Notes on a nanobody against a DinB-like domain-containing protein

The target is a DinB-like domain-containing protein from Vulcanimicrobiota bacterium, possibly one domain of it.

Target sequence: MSAARARARRYGLRVVFADLGDWAACELLAEYDARNREIRVNRRVAGSLRGTELRRFVDLAVAHELYHHREAIGEVRRLEKRSEREAAADAFALTVVALQ

Starting binder, a nanobody (VHH), numbered straight along the chain: QVQLVESGGGLVQAGGSLRLSCAASRRTEVLNAIAWFRQAPGKEREFVAKIRLLGGGTTYGDSVKGRFTISRDKGKNTVYLQMDSLKPEDTAVYYCAARRLFNKRPGEGAYDYWGQGTQVTVSS

Here is the predicted structure of the unmutated complex.
Amino acid sequence: MSAARARARRYGLRVVFADLGDWAACELLAEYDARNREIRVNRRVAGSLRGTELRRFVDLAVAHELYHHREAIGEVRRLEKRSEREAAADAFALTVVALQ
Amino acid sequence: QVQLVESGGGLVQAGGSLRLSCAASRRTEVLNAIAWFRQAPGKEREFVAKIRLLGGGTTYGDSVKGRFTISRDKGKNTVYLQMDSLKPEDTAVYYCAARRLFNKRPGEGAYDYWGQGTQVTVSS
Repeated sequence: MSAARARARRYGLRVVFADLGDWAACELLAEYDARNREIRVNRRVAGSLRGTELRRFVDLAVAHELYHHREAIGEVRRLEKRSEREAAADAFALTVVALQ
Repeated sequence: QVQLVESGGGLVQAGGSLRLSCAASRRTEVLNAIAWFRQAPGKEREFVAKIRLLGGGTTYGDSVKGRFTISRDKGKNTVYLQMDSLKPEDTAVYYCAARRLFNKRPGEGAYDYWGQGTQVTVSS
């Protein structure tokens, strides 16, 4: 189990693979569902990857969505601008992946 | 920030070809996709093609499938759009755009960085 998935599990979050659609300009890569305590990774994207690339995608996706859980429970400060919040989630994800 | 610079636009006769380039000025490790959009006068901006930086998966708009090919030069952080069998309806300003890791907005709102655009004109 990767460090990112292990972290999500310690927060009580399930990581599941689900069909989140496939839109031409972009597909939804992953999403965090606070109500159901769930991180959903898009099975269509994951199914197009293998090996190291698949593991990296899943780890980045899980870590990014975990950051949003940390915002929701007050563990990290929710920055005022959405762009700043997304940048922080990306930075957190890259840090988690680099430590494995 | 990531800066995107398009090049390769111009005037071409119908049936001809052009190759557009999009150079990214910084490391692409924070990006998950680079795409091309186009906008003709009086029309909404239209998705043309994208390439996912992880895995290399490509997606094309219906109007360009089979005629356009998106590709990437990993060593130069450059993405190309090869446009073959060009038609007058392909006339537009073509924009390179980049999507940060997990931007969740639909459509063109999913793209955080945009180039200035390059004009492609296809004459009959």

Every structure and every verdict on binding here is computed; none of it comes from an experiment.

1. The first variant carries V30M, N32L and R52S. In the starting design, V30 and N32 in CDR1 rest on the target's L94 and L29. R52 in CDR2 has a salt bridge with the target's E27, an H-bond to S48 and contact with V45. Together the mutations are predicted to be helpful, so this variant becomes the current lead. M30 now reaches L60 and D90 as well as L94, L32 stays on L29, and S52 has no steady contact. A likely reason is the longer, greasy side chain at 30, though the three changes aren't separated. The loss of R52's contacts is evidently tolerated in this combination.

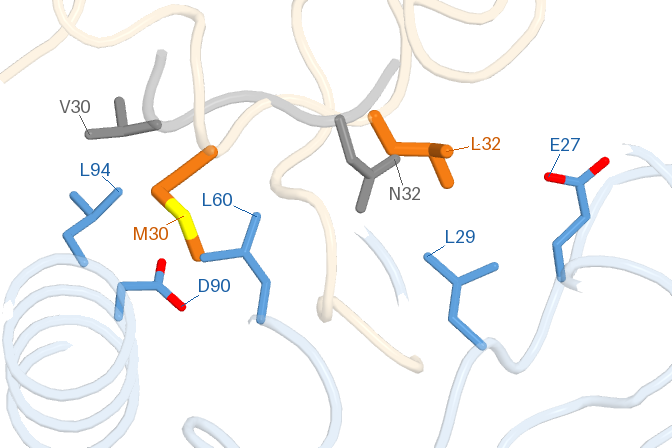
Close-up of V30M and N32L, with old side chains in gray, new ones in orange and the target's E27, L29, L60, D90 and L94 in blue. Here and below, any dashes link polar atoms that lie close in one sampled model; the text goes by what most predictions agree on, which may be fewer bonds.

2. Next comes K104->R, alone. In the current lead, K104 in CDR3 lies against the target's L28 and forms a salt bridge with E65. The mutation is predicted to weaken binding, and the lead stays. R104 keeps both contacts and adds an H-bond to the backbone of the target's A30, but it also comes close to R82, another positive charge. Elsewhere, the binder's R100 loses its contacts with E86, and F102 loses L60. Repulsion from R82 may be part of the cost.

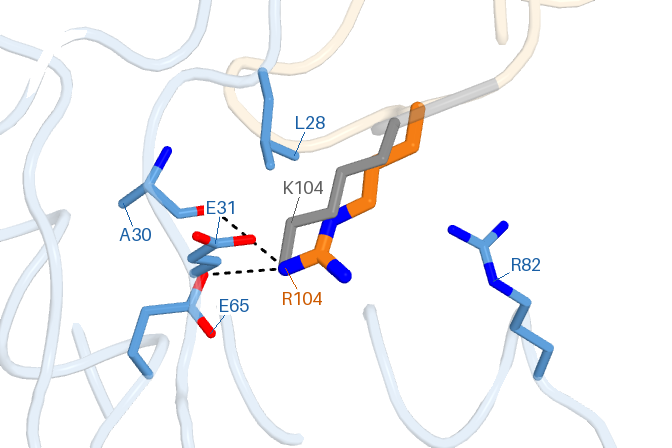
Close-up of K104R beside the target's L28, A30, E31, E65 and R82.

3. This variant combines G55D, R100S and F102Y. G55 in CDR2 makes a backbone H-bond to the target's E53. R100 in CDR3 forms salt bridges with E86 and D90, and F102 sits among L29, L60, A61 and H64. The trio is predicted to be strongly harmful, so the lead is unchanged. The model does not settle on a trustworthy placement, which leaves no new contacts to read. Serine cannot replace arginine's positive charge near those acids, a plausible factor, but the share of each mutation is unknown.

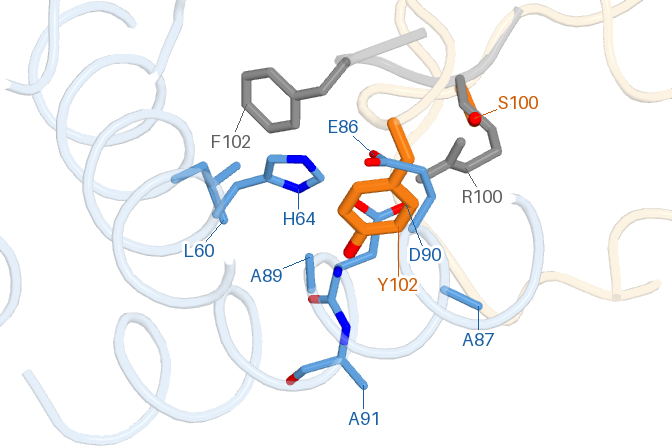
Close-up of R100S and F102Y, laid onto the earlier design's pose, near the target's L60, H64, E86, A87, A89, D90 and A91.

4. Here F102->S is paired with R105->W. F102 occupies the same pocket of L29, L60, A61 and H64 on the target, while R105, also in CDR3, sits near the like-charged R82. The pair is predicted to weaken binding severely, and the lead holds. Again the modelled pose is too uncertain to give contacts. Serine is small and polar where phenylalanine offers a large greasy ring, which probably hurts. What W105 contributes can't be told from this pair.

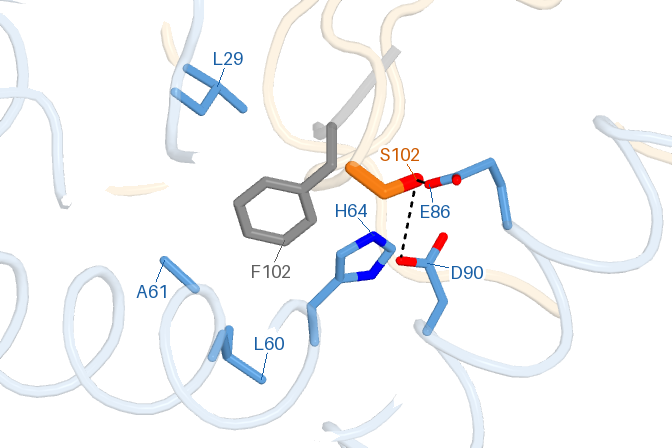
Close-up of F102S near the target's L29, L60, A61, H64, E86 and D90.

5. Both mutations are in CDR1 this time: M30->F and L32->N. M30 touches the target's L60, D90 and L94, and L32 touches L29. The result is predicted to be far weaker binding, so the lead carries on. No reliable arrangement emerges for either new residue. Asparagine is polar and suits a greasy neighbor like L29 less well than leucine does, which may matter, but the effect of F30 is not isolated.

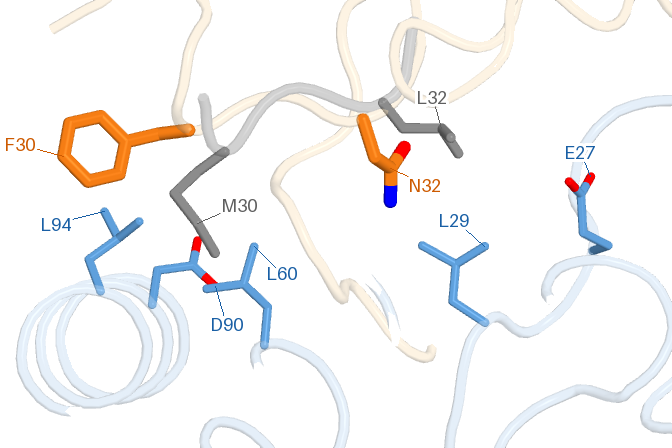
Close-up of M30F and L32N beside the target's E27, L29, L60, D90 and L94.

6. Two neighbors in CDR3 change: L101->M and F102->Y. L101 rests on the target's L29, and F102 fills its usual spot by L29, L60, A61 and H64. This variant is predicted to be much worse than the lead, which therefore stays. The new contacts can't be read with confidence. Tyrosine keeps the ring but adds a polar hydroxyl, which may be unwelcome in a largely greasy pocket. M101 could equally share the blame.

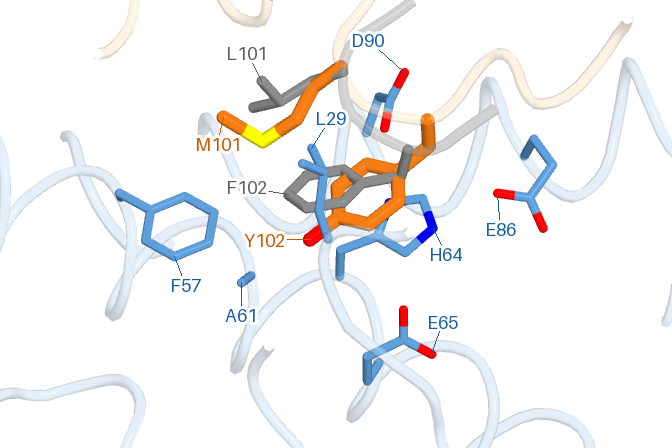
Close-up of L101M and F102Y near the target's L29, F57, A61, H64, E65, E86 and D90.

7. This one holds L54->I in CDR2 and R99->K in CDR3. L54 lies on the target's L49 and F57, and R99 H-bonds to the backbone of A25 and E27. The pair is predicted to be harmless, neither gaining nor losing noticeably, and the lead is kept. I54 retains both of its neighbors, while K99 moves to a salt bridge with E27. K104 gains an H-bond to the backbone of A30, and R100 loses its salt bridge with E86. Both swaps conserve character, greasy for greasy and positive for positive, which fits the flat result.

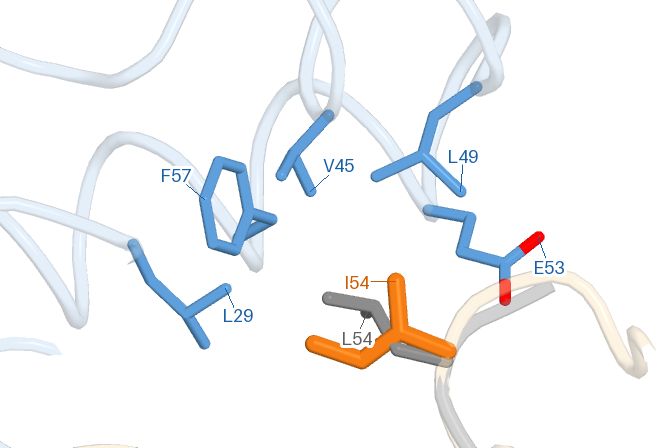
Close-up of L54I with the target's L29, V45, L49, E53 and F57.

8. A single mutation follows, G55->L in CDR2. G55 has no side chain to offer, and its contact is a backbone H-bond to the target's E53. The change is predicted to strengthen binding by a large margin, and this variant becomes the current lead. L55 gives up that H-bond and lies against W23 and L49 instead. R100 also shifts, gaining A87 and losing E86, and R105 now touches R82. The likely reason is new greasy contact where glycine had none.

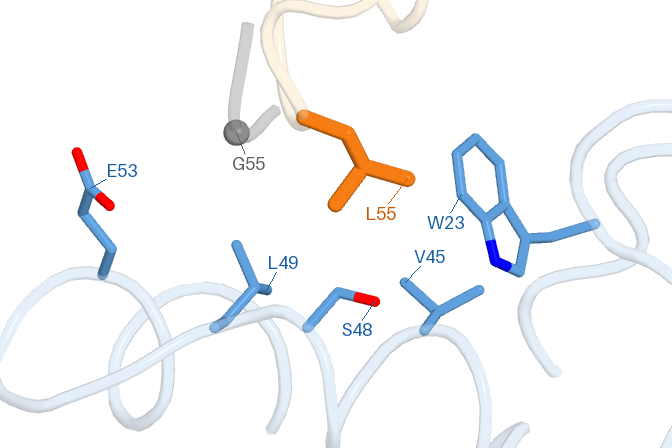
Close-up of G55L near the target's W23, V45, S48, L49 and E53.

9. On that new lead, L54->Q and R105->Q are tried together. L54 still covers the target's L49 and F57, and R105 lies along R82 despite the like charge. The double mutation is predicted to be very harmful, so the lead remains. The placement is not trustworthy enough to list contacts. Glutamine puts a polar group where L54 met greasy neighbors, a reasonable suspect given that isoleucine was tolerated there. The part played by Q105 stays open.

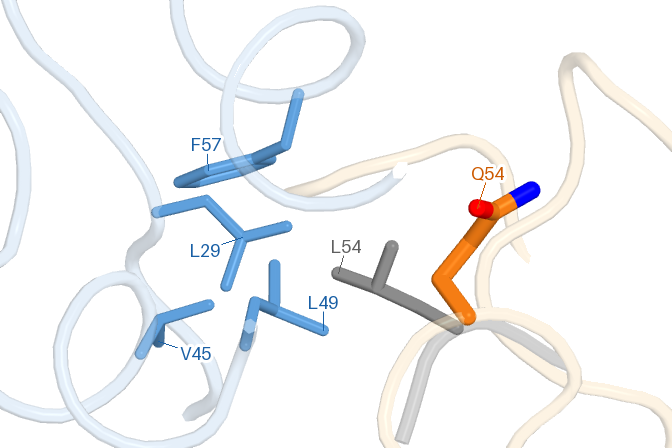
Close-up of L54Q, laid onto the earlier design's pose, near the target's L29, V45, L49 and F57.

10. Three positions change: L32->V, R99->Q and F102->V. L32 touches the target's E27 and L29. R99 has a salt bridge with E27 and an H-bond to its backbone. F102 contacts L29, A30, L60, A61 and H64. The set is predicted to weaken binding heavily, leaving the lead in place. The model offers no dependable new contacts. All three replacements give something up, with valine smaller than leucine or phenylalanine and glutamine uncharged, but the damage can't be divided among them.

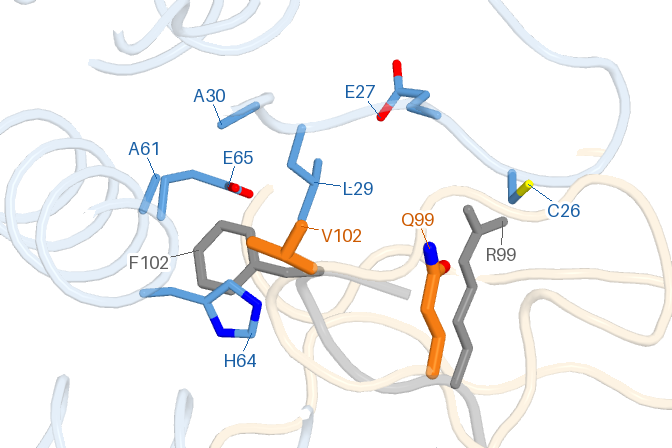
Close-up of R99Q and F102V near the target's C26, E27, L29, A30, A61, H64 and E65.

11. R100->K stands alone. In the lead, R100 forms a salt bridge with the target's D90 and lies on A87. This mutation is predicted to be severely harmful, and the lead is retained. No firm pose comes out for K100. Lysine keeps the positive charge, so charge alone does not seem to be enough here; arginine's larger, flatter charged group may be what the site uses.

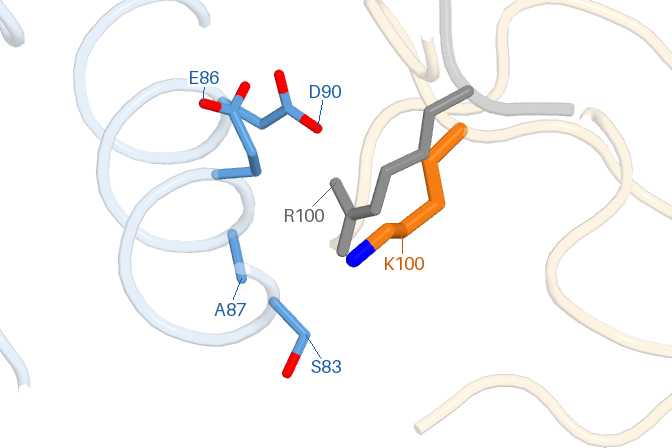
Close-up of R100K beside the target's S83, E86, A87 and D90.

12. Another single change is L101->H. L101 rests on the target's L29. The variant is predicted to bind far more weakly, so the lead does not move. As before, the new side chain's position is too doubtful to describe. Histidine is more polar than leucine and makes a poorer match for a greasy partner, which is the simplest explanation.

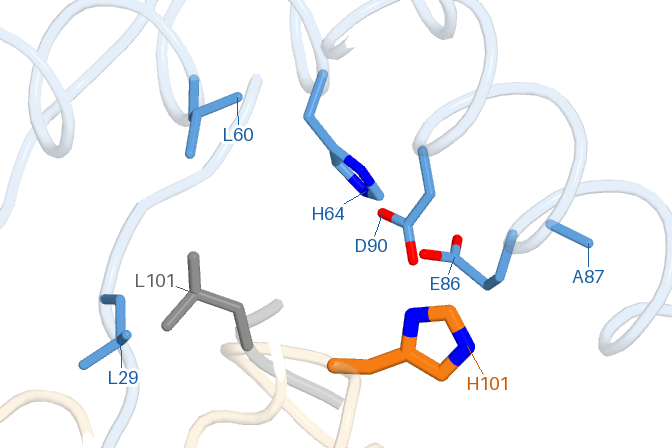
Close-up of L101H, laid onto the earlier design's pose, near the target's L29, L60, H64, E86, A87 and D90.

13. L32->I is tested by itself. L32 touches the target's E27 and L29. The mutation is predicted to be strongly harmful, and the lead stays put. I32 has no reliably modelled contacts. The two residues are equally greasy and the same size, so the difference presumably lies in shape, since isoleucine branches closer to the backbone. The contacts themselves don't explain so large a drop.

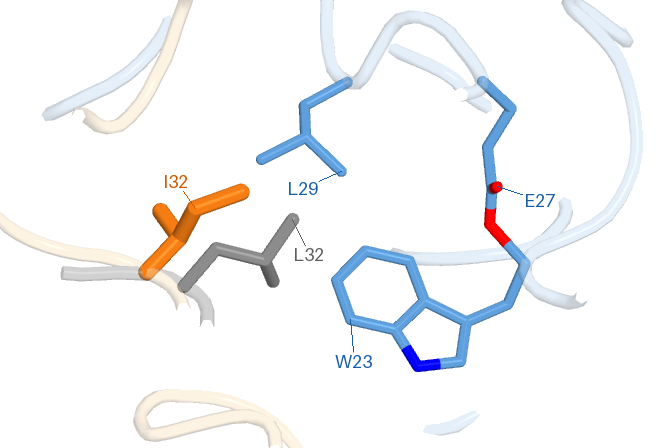
Close-up of L32I with the target's W23, E27 and L29.

14. This variant joins A33->N in CDR1 with N103->E in CDR3. A33 has no steady contact with the target, and N103 only grazes E27 and R82. The pair is predicted to be helpful, and it becomes the current lead. N33 still touches nothing steadily, whereas E103 forms a salt bridge with R82. R100 gains an H-bond to the backbone of S83 and contact with E86, and F102 reaches F57. The new pairing of opposite charges at R82 is the likeliest source of the gain, though the two mutations are not tested apart.

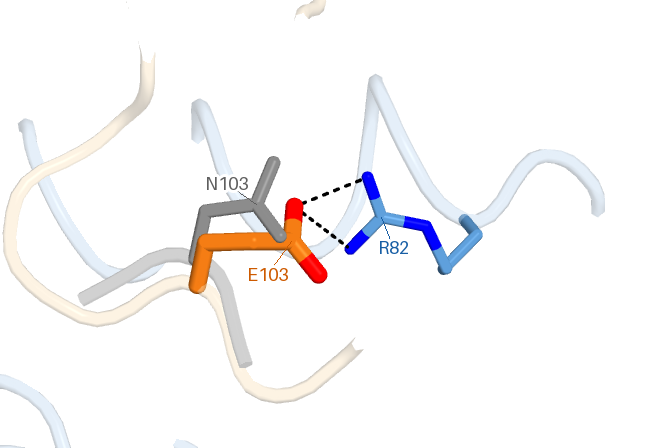
Close-up of N103E beside the target's R82.

15. M30->V, L32->N and R105->N come as a set. M30 contacts the target's L60, D90 and L94, L32 contacts E27 and L29, and R105 lies along R82. Together they are predicted to weaken binding, so the lead is kept. V30 loses L60, while N32 and N105 merely brush their old partners. R27 picks up L94, and F102 lets go of F57. Smaller or more polar side chains making thinner contact is a fair reading, without singling out one mutation.

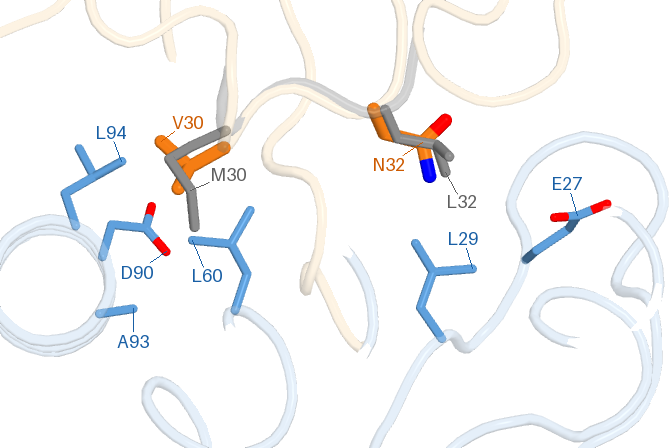
Close-up of M30V and L32N near the target's E27, L29, L60, D90, A93 and L94.

16. Next are E29->Q, N33->K and F102->W. E29 in CDR1 has a salt bridge with the target's R56 and touches L94. N33 has no steady contact, and F102 sits among L29, A30, F57, L60, A61 and H64. The trio is predicted to be badly harmful, and the lead survives. Q29 loses its contacts, K33 gains a salt bridge with E27, and W102 keeps everything but A30. The whole pose shifts, pulling M30 off L60 and D90 and L32 off L29. Tryptophan's extra bulk might drive the shift, but that is not isolated.

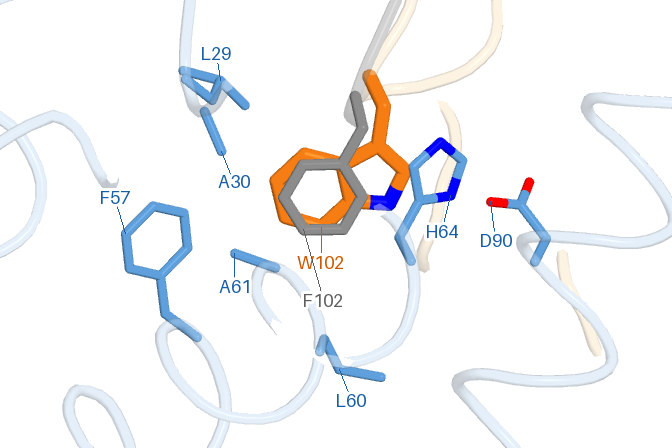
Close-up of F102W near the target's L29, A30, F57, L60, A61, H64 and D90.

17. R27->T, L32->Y and F102->Y are combined here. R27 in CDR1 only skims the target's L94, L32 meets E27 and L29, and F102 holds its pocket from L29 to H64. The variant is predicted to bind far less strongly, so the lead is unchanged. None of the three new residues can be placed with confidence. Two added hydroxyls near greasy surface are a possible cause, but the mutations can't be told apart.

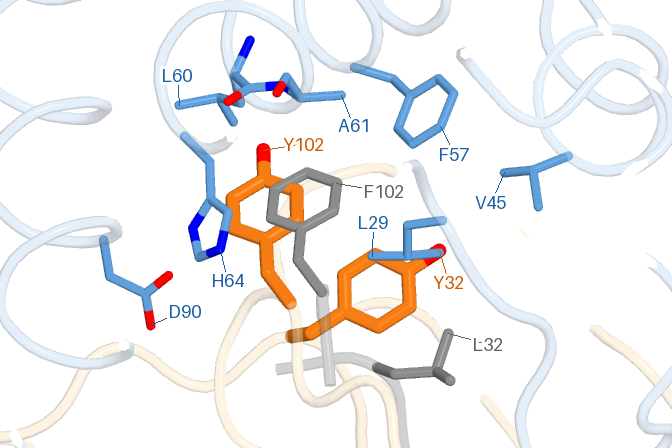
Close-up of L32Y and F102Y near the target's L29, V45, F57, L60, A61, H64 and D90.

18. This variant has M30->L, E103->S and R105->I. M30 touches the target's L60, D90 and L94, E103 has its salt bridge with R82, and R105 lies beside that same arginine. The set is predicted to be harmful, and the lead stands. L30 keeps all three contacts and I105 still touches R82, but S103 only brushes L28. K104 gains the backbone of A30, while R100 loses the backbone of S83. Losing the negative charge facing R82 is a likely contributor.

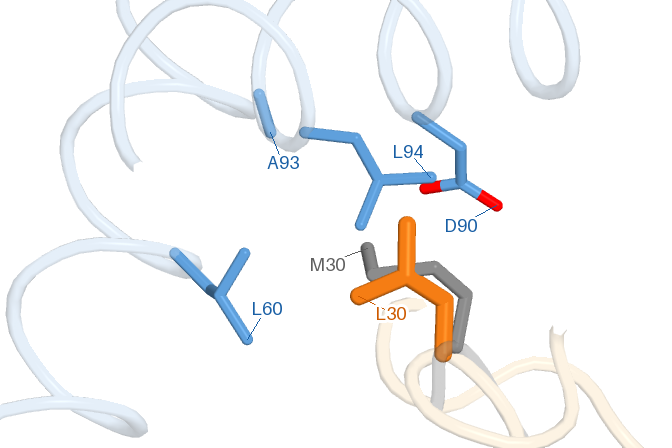
Close-up of M30L beside the target's L60, D90, A93 and L94.

The best design overall is the variant from paragraph 14, predicted to bind far more strongly than the starting design. It carries V30M, N32L, A33N, R52S, G55L and N103E.

Final binder sequence: QVQLVESGGGLVQAGGSLRLSCAASRRTEMLLNIAWFRQAPGKEREFVAKISLLLGGTTYGDSVKGRFTISRDKGKNTVYLQMDSLKPEDTAVYYCAARRLFEKRPGEGAYDYWGQGTQVTVSS

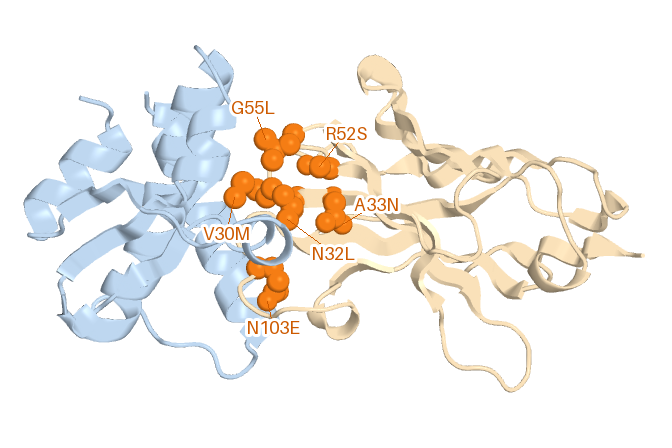
The whole final complex, with the target in pale blue, the binder in pale orange and the side chains that differ from the start as orange spheres.

What does this target want from a binder? The predictions favor a greasy core ringed by well-placed charges. F102 is the center of it, set among the target's L29, F57, L60, A61 and H64. Every replacement tried there (Y, S, V, W) falls in a strongly harmful variant, always with other mutations, so keeping phenylalanine is the cautious choice. L101 and L32 both lie on L29. L101->H and L32->I each fail alone, so leucine looks favored at both.

In CDR2, a greasy residue at 55 has the clearest support, since G55->L helps greatly by itself. Position 54 also seems to want a greasy side chain for L49 and F57: isoleucine passes, while glutamine appears in a failed pair. At 30, methionine belongs to the best design, but V, F and L were only tried alongside other changes.

For charge, keep R100 by the target's D90 and E86, because even lysine is predicted to fail there. Keep K104 by E65, where arginine does worse. A negative residue at 103 suits the target's R82, and E29 pairs with R56, though neither is tested alone. R105 sits near R82 despite the like charge, yet every variant that replaces it does worse, always in company, so it is best left alone.

Above all, the predictions advise against polar side chains on the greasy patch around L29, and against assuming that a similar residue will do.